Engineer: What is the target, and where does the binder sit?

Analyst: It is a beta-galactoside-binding lectin-like protein from skates (Rajidae), possibly a single domain. The site consists of two strands, one near each end of its chain, and their flanking loops.

Engineer: Here is the target: MQNTERRISLFHLTGLKIKHGDSVEVEGRVKSDTARFAIELGVDAANVAIHFNPRFSDSGSKIVLNNLINSHWQTQQIEENPLVKEEDFTVLITFNADNFEIVVCNKTTLQFPNHSEKDMLEEFWINGDIQVKRVTINSLIN

And the starting minibinder: LFKNLKLIEVEIDKKKRKIKLIFKEEDDDGDDDELLEVFLNIGGDEVTQKFLTAEGIVELKVKFKN

In silico complex, binder last:
Amino acid sequence: MQNTERRISLFHLTGLKIKHGDSVEVEGRVKSDTARFAIELGVDAANVAIHFNPRFSDSGSKIVLNNLINSHWQTQQIEENPLVKEEDFTVLITFNADNFEIVVCNKTTLQFPNHSEKDMLEEFWINGDIQVKRVTINSLIN
Amino acid sequence: LFKNLKLIEVEIDKKKRKIKLIFKEEDDDGDDDELLEVFLNIGGDEVTQKFLTAEGIVELKVKFKN
């Protein structure tokens, strides 16, 4: 059984201390054959506060946003996907008390509610088949 | 489609409290154009980060003196 929410990590950081106002930025490139990828921040593998999941298909491209609580996916949020195959992109995810602010290519801003009661996120994942060029972790208050 | 990442360089700027890591994406032949740069901009006195790689867990510990 194939699960679109299955966690296969291209890149995984642990031991982070991401607090409100902190951010992560990914610079990468969507390949011609990329079906989907995800950028995630969370407390651990069972508790992901933000799952940012661009998907690409012939019938249209969407971004799926969700969170994981005790290994159960919650209610997804679906957005238009401005990412273009075979082009470079940037994604800046900011962790705020009330929401995540996600800026795609310095142009499109998405928001997803912060359902976590934790004030610190500890892990960062990139999943899926993209070229990752740069990851920046901004944890300014530690 | 998943690639092995190999840490090839660590640069530490204690004055600015910044750490730069350079990973090489290792497919069959390797390719310098496939480098991954990781920047940790840390405001605290101590950093402990773990990186899960195909070759195992790499742990980075850095202390910045005030």

How do they meet?

Analyst: The binder's third strand pairs with the target's backbone from Lys133 to Ser139, and its fourth runs beside target His12 to Thr14. All structures and effects on binding here come from computation, not experiment. Each mutant is compared with the parent sequence, the best design so far.

Engineer: Would Leu36→Phe strengthen the binder's grip?

Analyst: No, the predicted grip weakens. Leu36 rests against target Phe11, Val132, Lys133 and Arg134. The mutant cannot be placed reliably, so the ring's effect there is unclear.

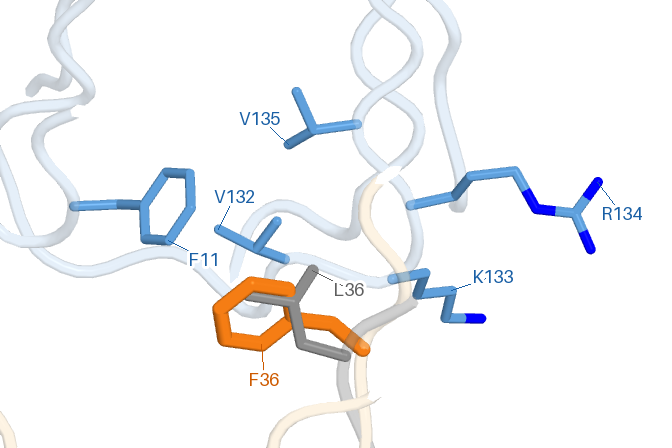
Leu36→Phe near Phe11 and Val132 to Val135, with the old side chain gray, the new one orange and target residues blue. Here and below, any dashes link polar atoms that lie close in one sampled model; a bond that most other predictions lack is treated as absent in the text.

Engineer: Predict the consequence of Leu1→Tyr with Glu37→Gln.

Analyst: Much weaker engagement is predicted, with an uncertain pose. Leu1 only grazes target Asp129, but Glu37 forms a salt bridge with target Arg134. Neutral glutamine cannot keep that charge pairing, which may contribute.

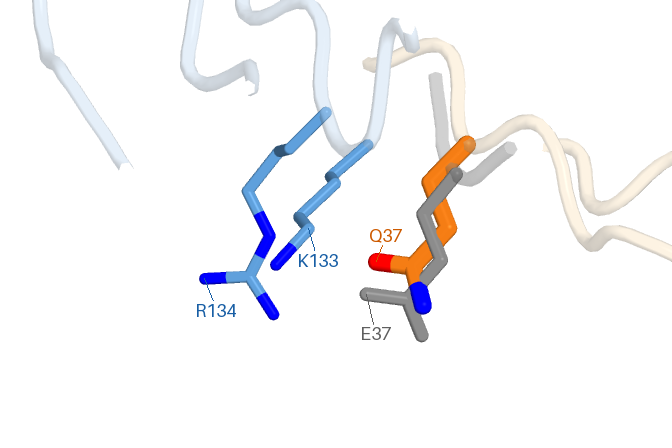
Glu37→Gln overlaid on the parent's pose, near target Lys133 and Arg134.

Engineer: True or false: Lys3→Phe with Phe23→Leu would boost affinity.

Analyst: False; predicted affinity drops sharply, and no dependable pose emerges. Lys3 just brushes target Leu10 and Phe23 has no lasting target contact, so the interface offers no explanation.

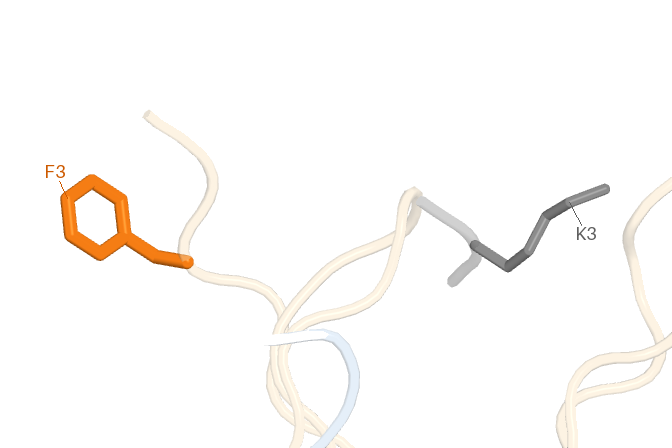
Lys3→Phe overlaid on the parent's pose, with no target residue close enough to draw.

Engineer: How would Asp33→Glu, Glu37→Gln, Phe39→Tyr and Asn41→Ala change engagement?

Analyst: They weaken modelled engagement, and placement is unreliable. Asp33 has no steady contact, while Phe39 lies against target Arg134 and Thr136. Losing Glu37's charge or Asn41's hydrogen bond to target Asn138 could matter.

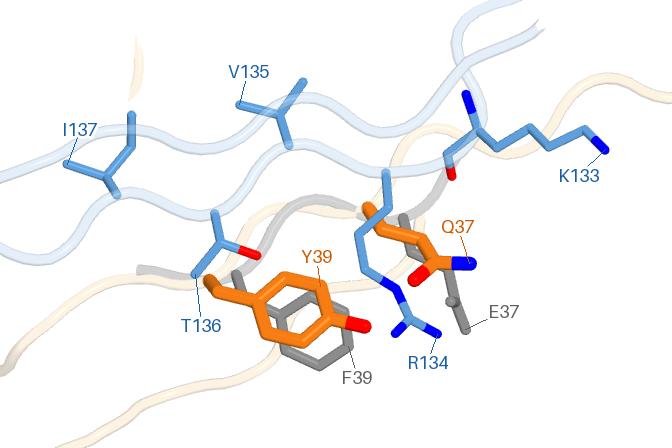
Phe39→Tyr and Glu37→Gln overlaid on the parent's pose, beside target Lys133 to Ile137.

Engineer: Would binding be better or worse after Phe2→Met, Leu36→Phe, Glu37→Phe and Lys50→Glu?

Analyst: Worse, by prediction, with no trustworthy pose. These alter the contacts with target Leu10 and Phe11, remove the salt bridge and reverse a charge beside target Thr14. The effects cannot be separated.

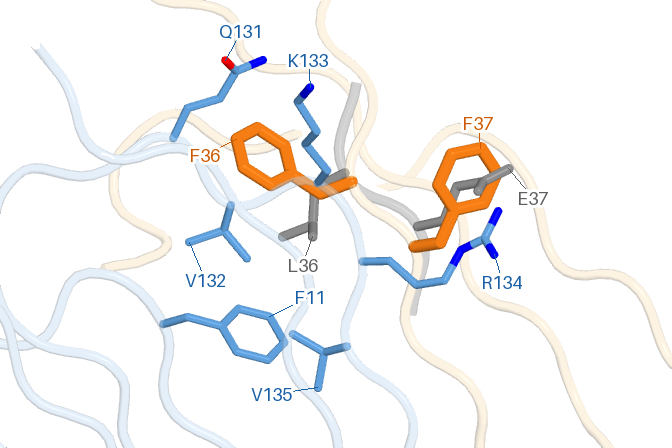
Leu36→Phe and Glu37→Phe overlaid on the parent's pose, near target Phe11 and Gln131 to Val135.

Engineer: Would Leu1→Ile, Glu37→Ala, Leu40→Val and Leu52→Gln tighten the grip?

Analyst: No, the computed grip loosens and the pose is unresolved. The salt bridge again loses its acid. Leu40, against target Ile137, becomes shorter, and Leu52, against target His12, becomes polar. Any of these could cost something.

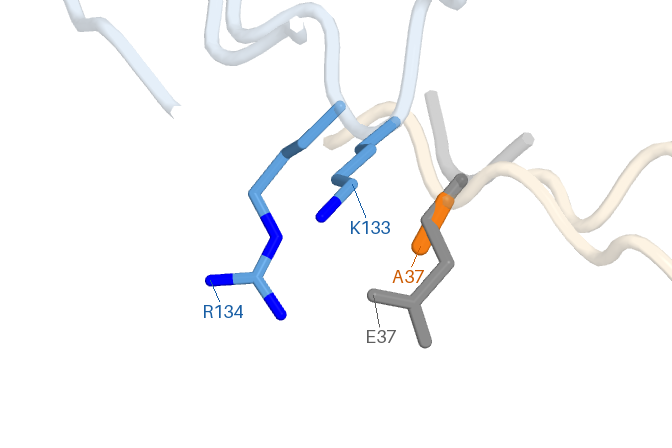
Glu37→Ala overlaid on the parent's pose, near target Lys133 and Arg134.

Engineer: What do you predict for Phe39→Leu, Asn41→Gly, Gly43→Asn and Asp45→Thr?

Analyst: Probably weaker engagement, with placement in doubt. Phe39, Asn41 and Gly43 pair with the target's backbone between Val135 and Ser139, whereas Asp45 has no steady contact. A flexible glycine at 41 might loosen that pairing.

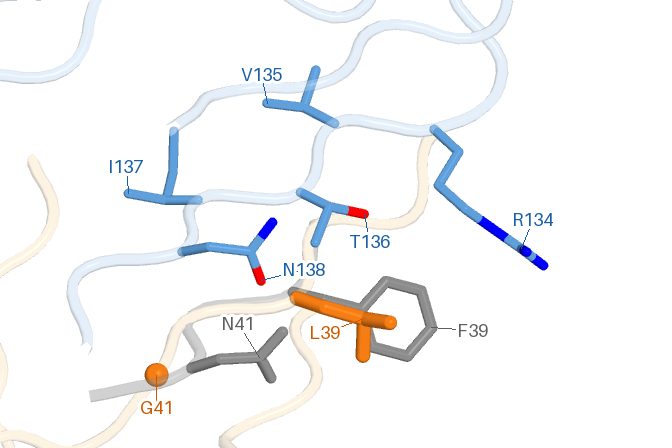
Phe39→Leu and Asn41→Gly overlaid on the parent's pose, along target Arg134 to Asn138.

Engineer: True or false: Gly43→Tyr with Lys50→Leu would raise affinity.

Analyst: False; expected affinity falls, without a settled pose. Gly43 and Lys50 bond to target Ser139 and Thr14 through their backbones. New side chains could in principle keep those bonds, so the cause is unclear.

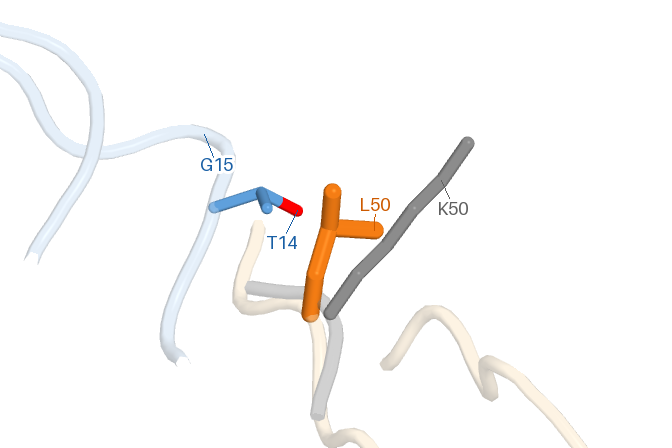
Lys50→Leu overlaid on the parent's pose, near target Thr14 and Gly15.

Engineer: How would Phe51→Asn change engagement?

Analyst: It weakens predicted engagement. Phe51 leans on target Leu13, and a small polar amide is probably a poor partner for that greasy side chain, though the mutant's pose is uncertain.

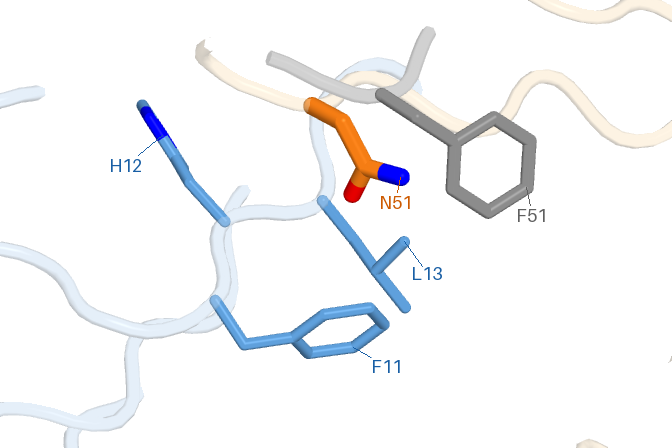
Phe51→Asn overlaid on the parent's pose, near target Phe11, His12 and Leu13.

Engineer: Better or worse after Phe2→Asn?

Analyst: Neither; predicted binding is similar. The contact with target Leu10 disappears, as does binder Glu34's hydrogen bond to target Gln131, so both seem dispensable here. The starting design remains the parent sequence.

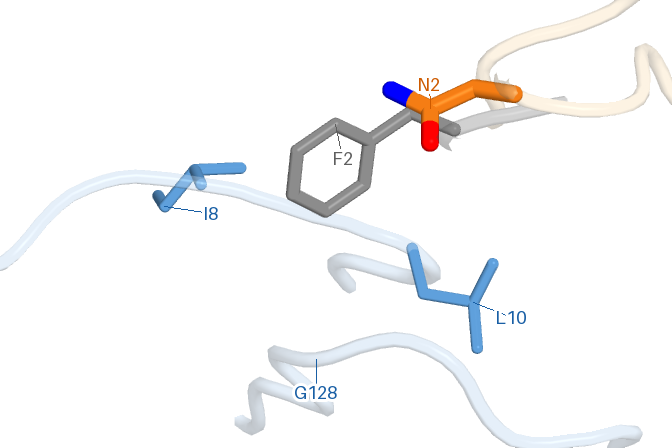
Phe2→Asn near target Ile8, Leu10 and Gly128.

Engineer: Would Gln49→Val strengthen the grip?

Analyst: Yes, predicted binding strengthens greatly, and this becomes the parent sequence. Gln49 only skims target Thr14 to Leu16, whereas Val49 nestles against Phe11 and Leu13. Valine favors strands and suits that hydrophobic patch, which probably explains the gain. The fourth strand's pairing also shifts by two residues: binder Lys50 now pairs with His12, Leu52 pairs with Leu10, and Phe51 meets Phe11.

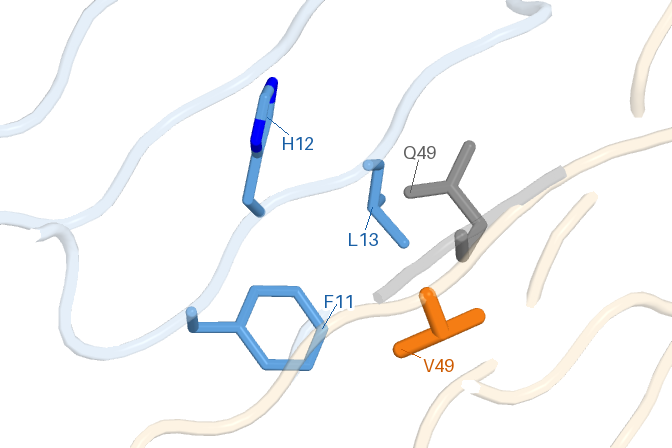
Gln49→Val near target Phe11, His12 and Leu13, with the old binder overlaid on the new pose.

Engineer: Predict the effect of Glu37→Lys, Phe39→Tyr, Gly44→Ala and Val47→Ser.

Analyst: Much weaker engagement is expected. Lys37 keeps the backbone bonds but puts a positive charge beside target Arg134, replacing attraction with repulsion. That is the likeliest cause, since Tyr39 retains the old contacts and positions 44 and 47 remain marginal.

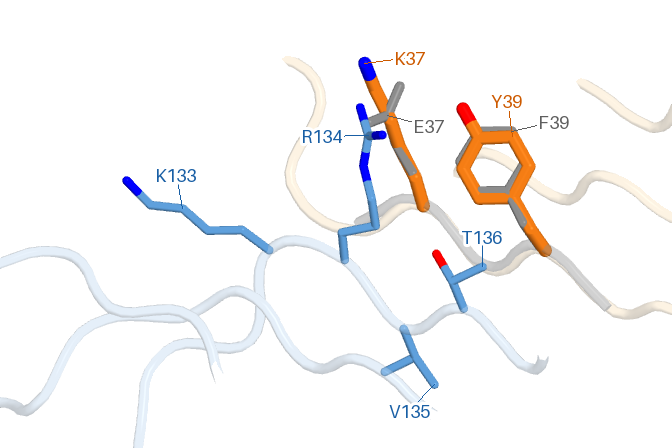
Phe39→Tyr and Glu37→Lys beside target Lys133 to Thr136.

Engineer: True or false: Leu36→Phe with Phe51→Leu would boost affinity.

Analyst: True, predicted affinity rises, and both join the parent sequence. Leu36 here reaches target Val132 and Lys133; Phe36 adds Phe11, Arg134 and Val135. Leu51 keeps its predecessor's contact with Phe11. Since Phe36 alone hurt the starting design, any benefit from it seems to depend on Val49, Leu51 or both.

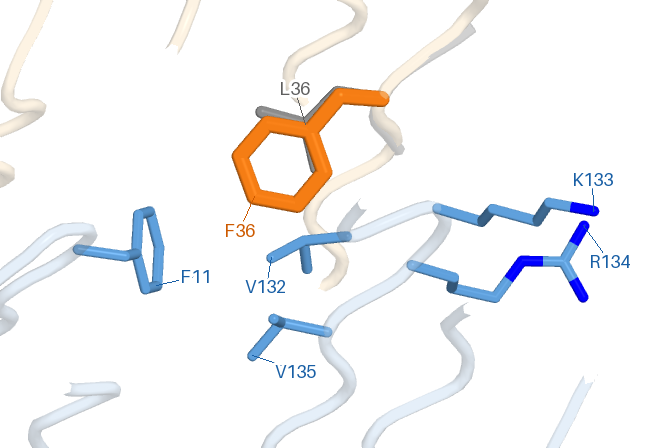
Leu36→Phe near target Phe11 and Val132 to Val135.

Engineer: How would Phe36→Trp with Val47→Gln change engagement?

Analyst: They greatly weaken modelled engagement. Trp36 keeps target Phe11 and Val132 and gains Leu10, but loses Lys133 to Val135, and the pose shifts. Gln47 reaches target Gly15 and Lys17, which Val47 did not, apparently without compensating.

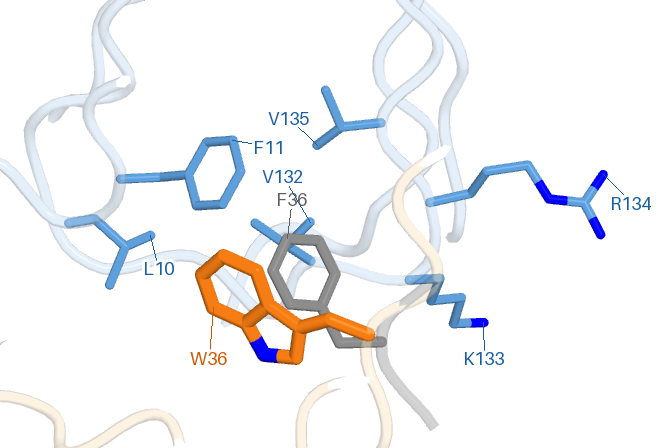
Phe36→Trp near target Leu10, Phe11 and Val132 to Val135.

Engineer: Better or worse after Phe36→Trp with Ile42→Leu?

Analyst: Far worse, by prediction. Position 42 stays in faint contact, while Trp36 loses the same partners. Both tryptophan mutants also cost binder Leu1 and Phe2 their contacts with target Asp129 and Leu10, suggesting the double ring is too bulky.

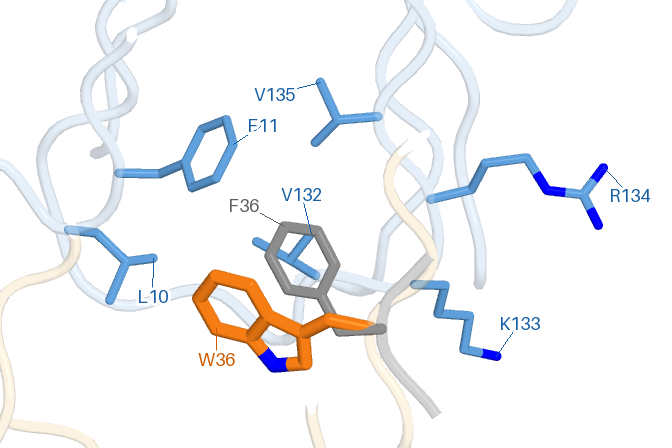
Phe36→Trp beside target Leu10, Phe11 and Val132 to Val135.

Engineer: Would Ile42→Met with Gly43→Pro improve the grip?

Analyst: No, predicted binding stays roughly level, so neither is kept. Met42 settles against target Leu16, Lys17 and Ile137, more closely than isoleucine, while Pro43 stays peripheral. Losses elsewhere, including Glu34's bond to target Gln131, may offset that.

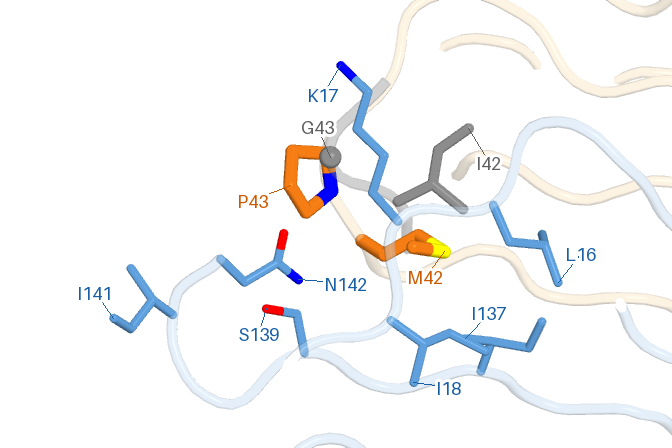
Ile42→Met and Gly43→Pro near target Leu16, Lys17, Ile137 and Ser139.

Engineer: Predict the consequence of Phe39→Tyr, Gly44→Trp, Glu46→Asn and Leu52→Ile.

Analyst: Probably much weaker engagement. Positions 39, 46 and 52 keep their contacts, and Trp44 gains target Leu16, Lys17 and Ile137. But binder Leu40 leaves Ile137, and Asn41 loses its backbone bonds to Ile137 and Ser139. The tryptophan may pry the paired strands apart.

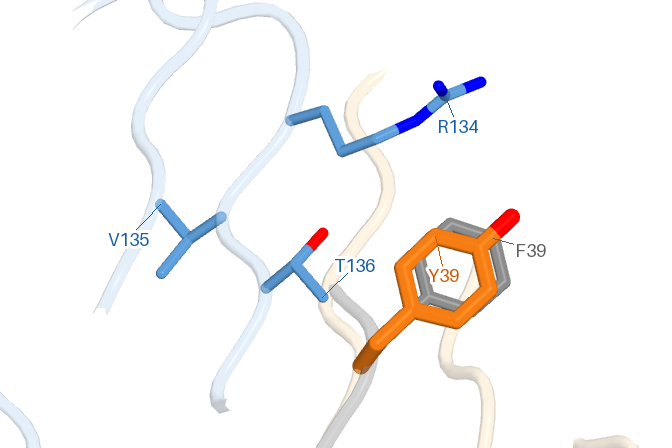
Phe39→Tyr beside target Arg134, Val135 and Thr136.

Engineer: True or false: Leu35→Ile, Ile42→Met, Gly43→Pro and Lys50→Thr would raise affinity.

Analyst: True, computed affinity rises, and all four enter the parent sequence. Met42 now rests on target Ser139. Binder Gly44 gains a backbone bond to Gly15, while Asn41 trades its Ser139 bond for further bonding to Ile137. Ile35 stays marginal and Thr50 still pairs with target His12. As the loop mutations alone were neutral, these two strand-favoring residues may help by steadying the binder's strands.

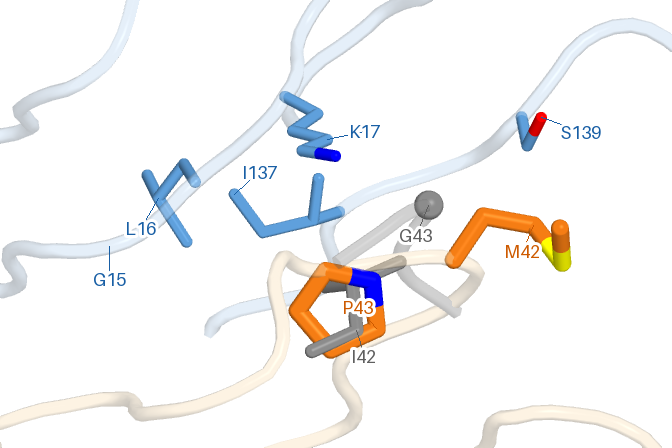
Ile42→Met and Gly43→Pro near target Gly15 to Lys17, Ile137 and Ser139.

Engineer: How would Phe2→Met, Phe36→Tyr, Glu46→Ala and Leu52→Tyr change engagement?

Analyst: They sharply weaken predicted engagement. Tyr36 loses target Lys133 to Val135, Met2 loses Val132, and Tyr52 loses Ile8; position 46 stays peripheral. Tyr36's hydroxyl may fit poorly, as tryptophan seemed to, but no mutant isolates it.

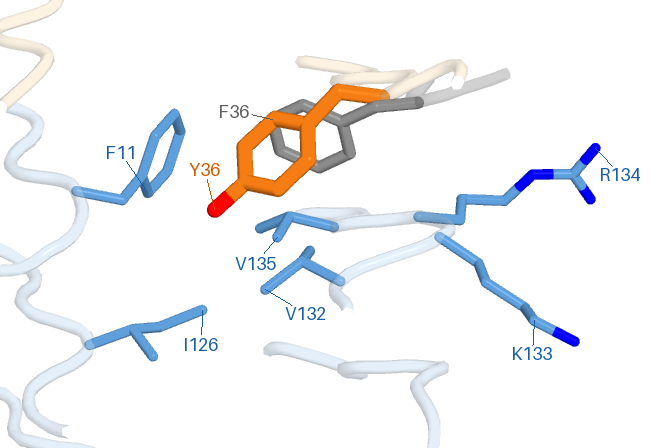
Phe36→Tyr near target Phe11, Ile126 and Val132 to Val135.

Engineer: Which design is best overall, and what does this target want?

Analyst: The best carries Leu35→Ile, Leu36→Phe, Ile42→Met, Gly43→Pro, Gln49→Val, Lys50→Thr and Phe51→Leu. It is predicted to bind far better than the start, with a confidently modelled interface: LFKNLKLIEVEIDKKKRKIKLIFKEEDDDGDDDEIFEVFLNMPGDEVTVTLLTAEGIVELKVKFKN

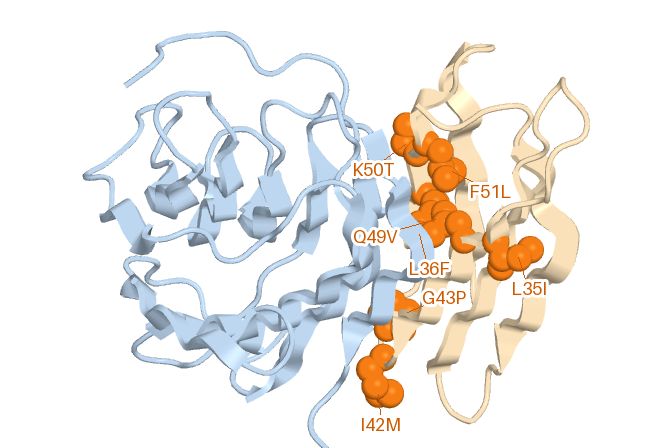
The final complex, with the target pale blue, the binder pale orange and the changed side chains as orange spheres.

Analyst: The predictions favor backbone pairing along both target strands, through binder positions 37, 39 and 41 on one side and 48, 50 and 52 on the other. They favor hydrophobic side chains around target Phe11 and Leu13, most clearly Val49, accompanied by Phe36, Val38 and Leu51. Binder Glu37 supplies a negative charge for target Arg134, Phe39 covers Arg134 and Thr136, and Leu40 meets Ile137.

They argue against a polar residue at 51. With less certainty, because these came with other mutations, they also disfavor removing or reversing the charge at 37, tryptophan or tyrosine at 36, and a bulky residue at 44 that could disturb the strand pairing.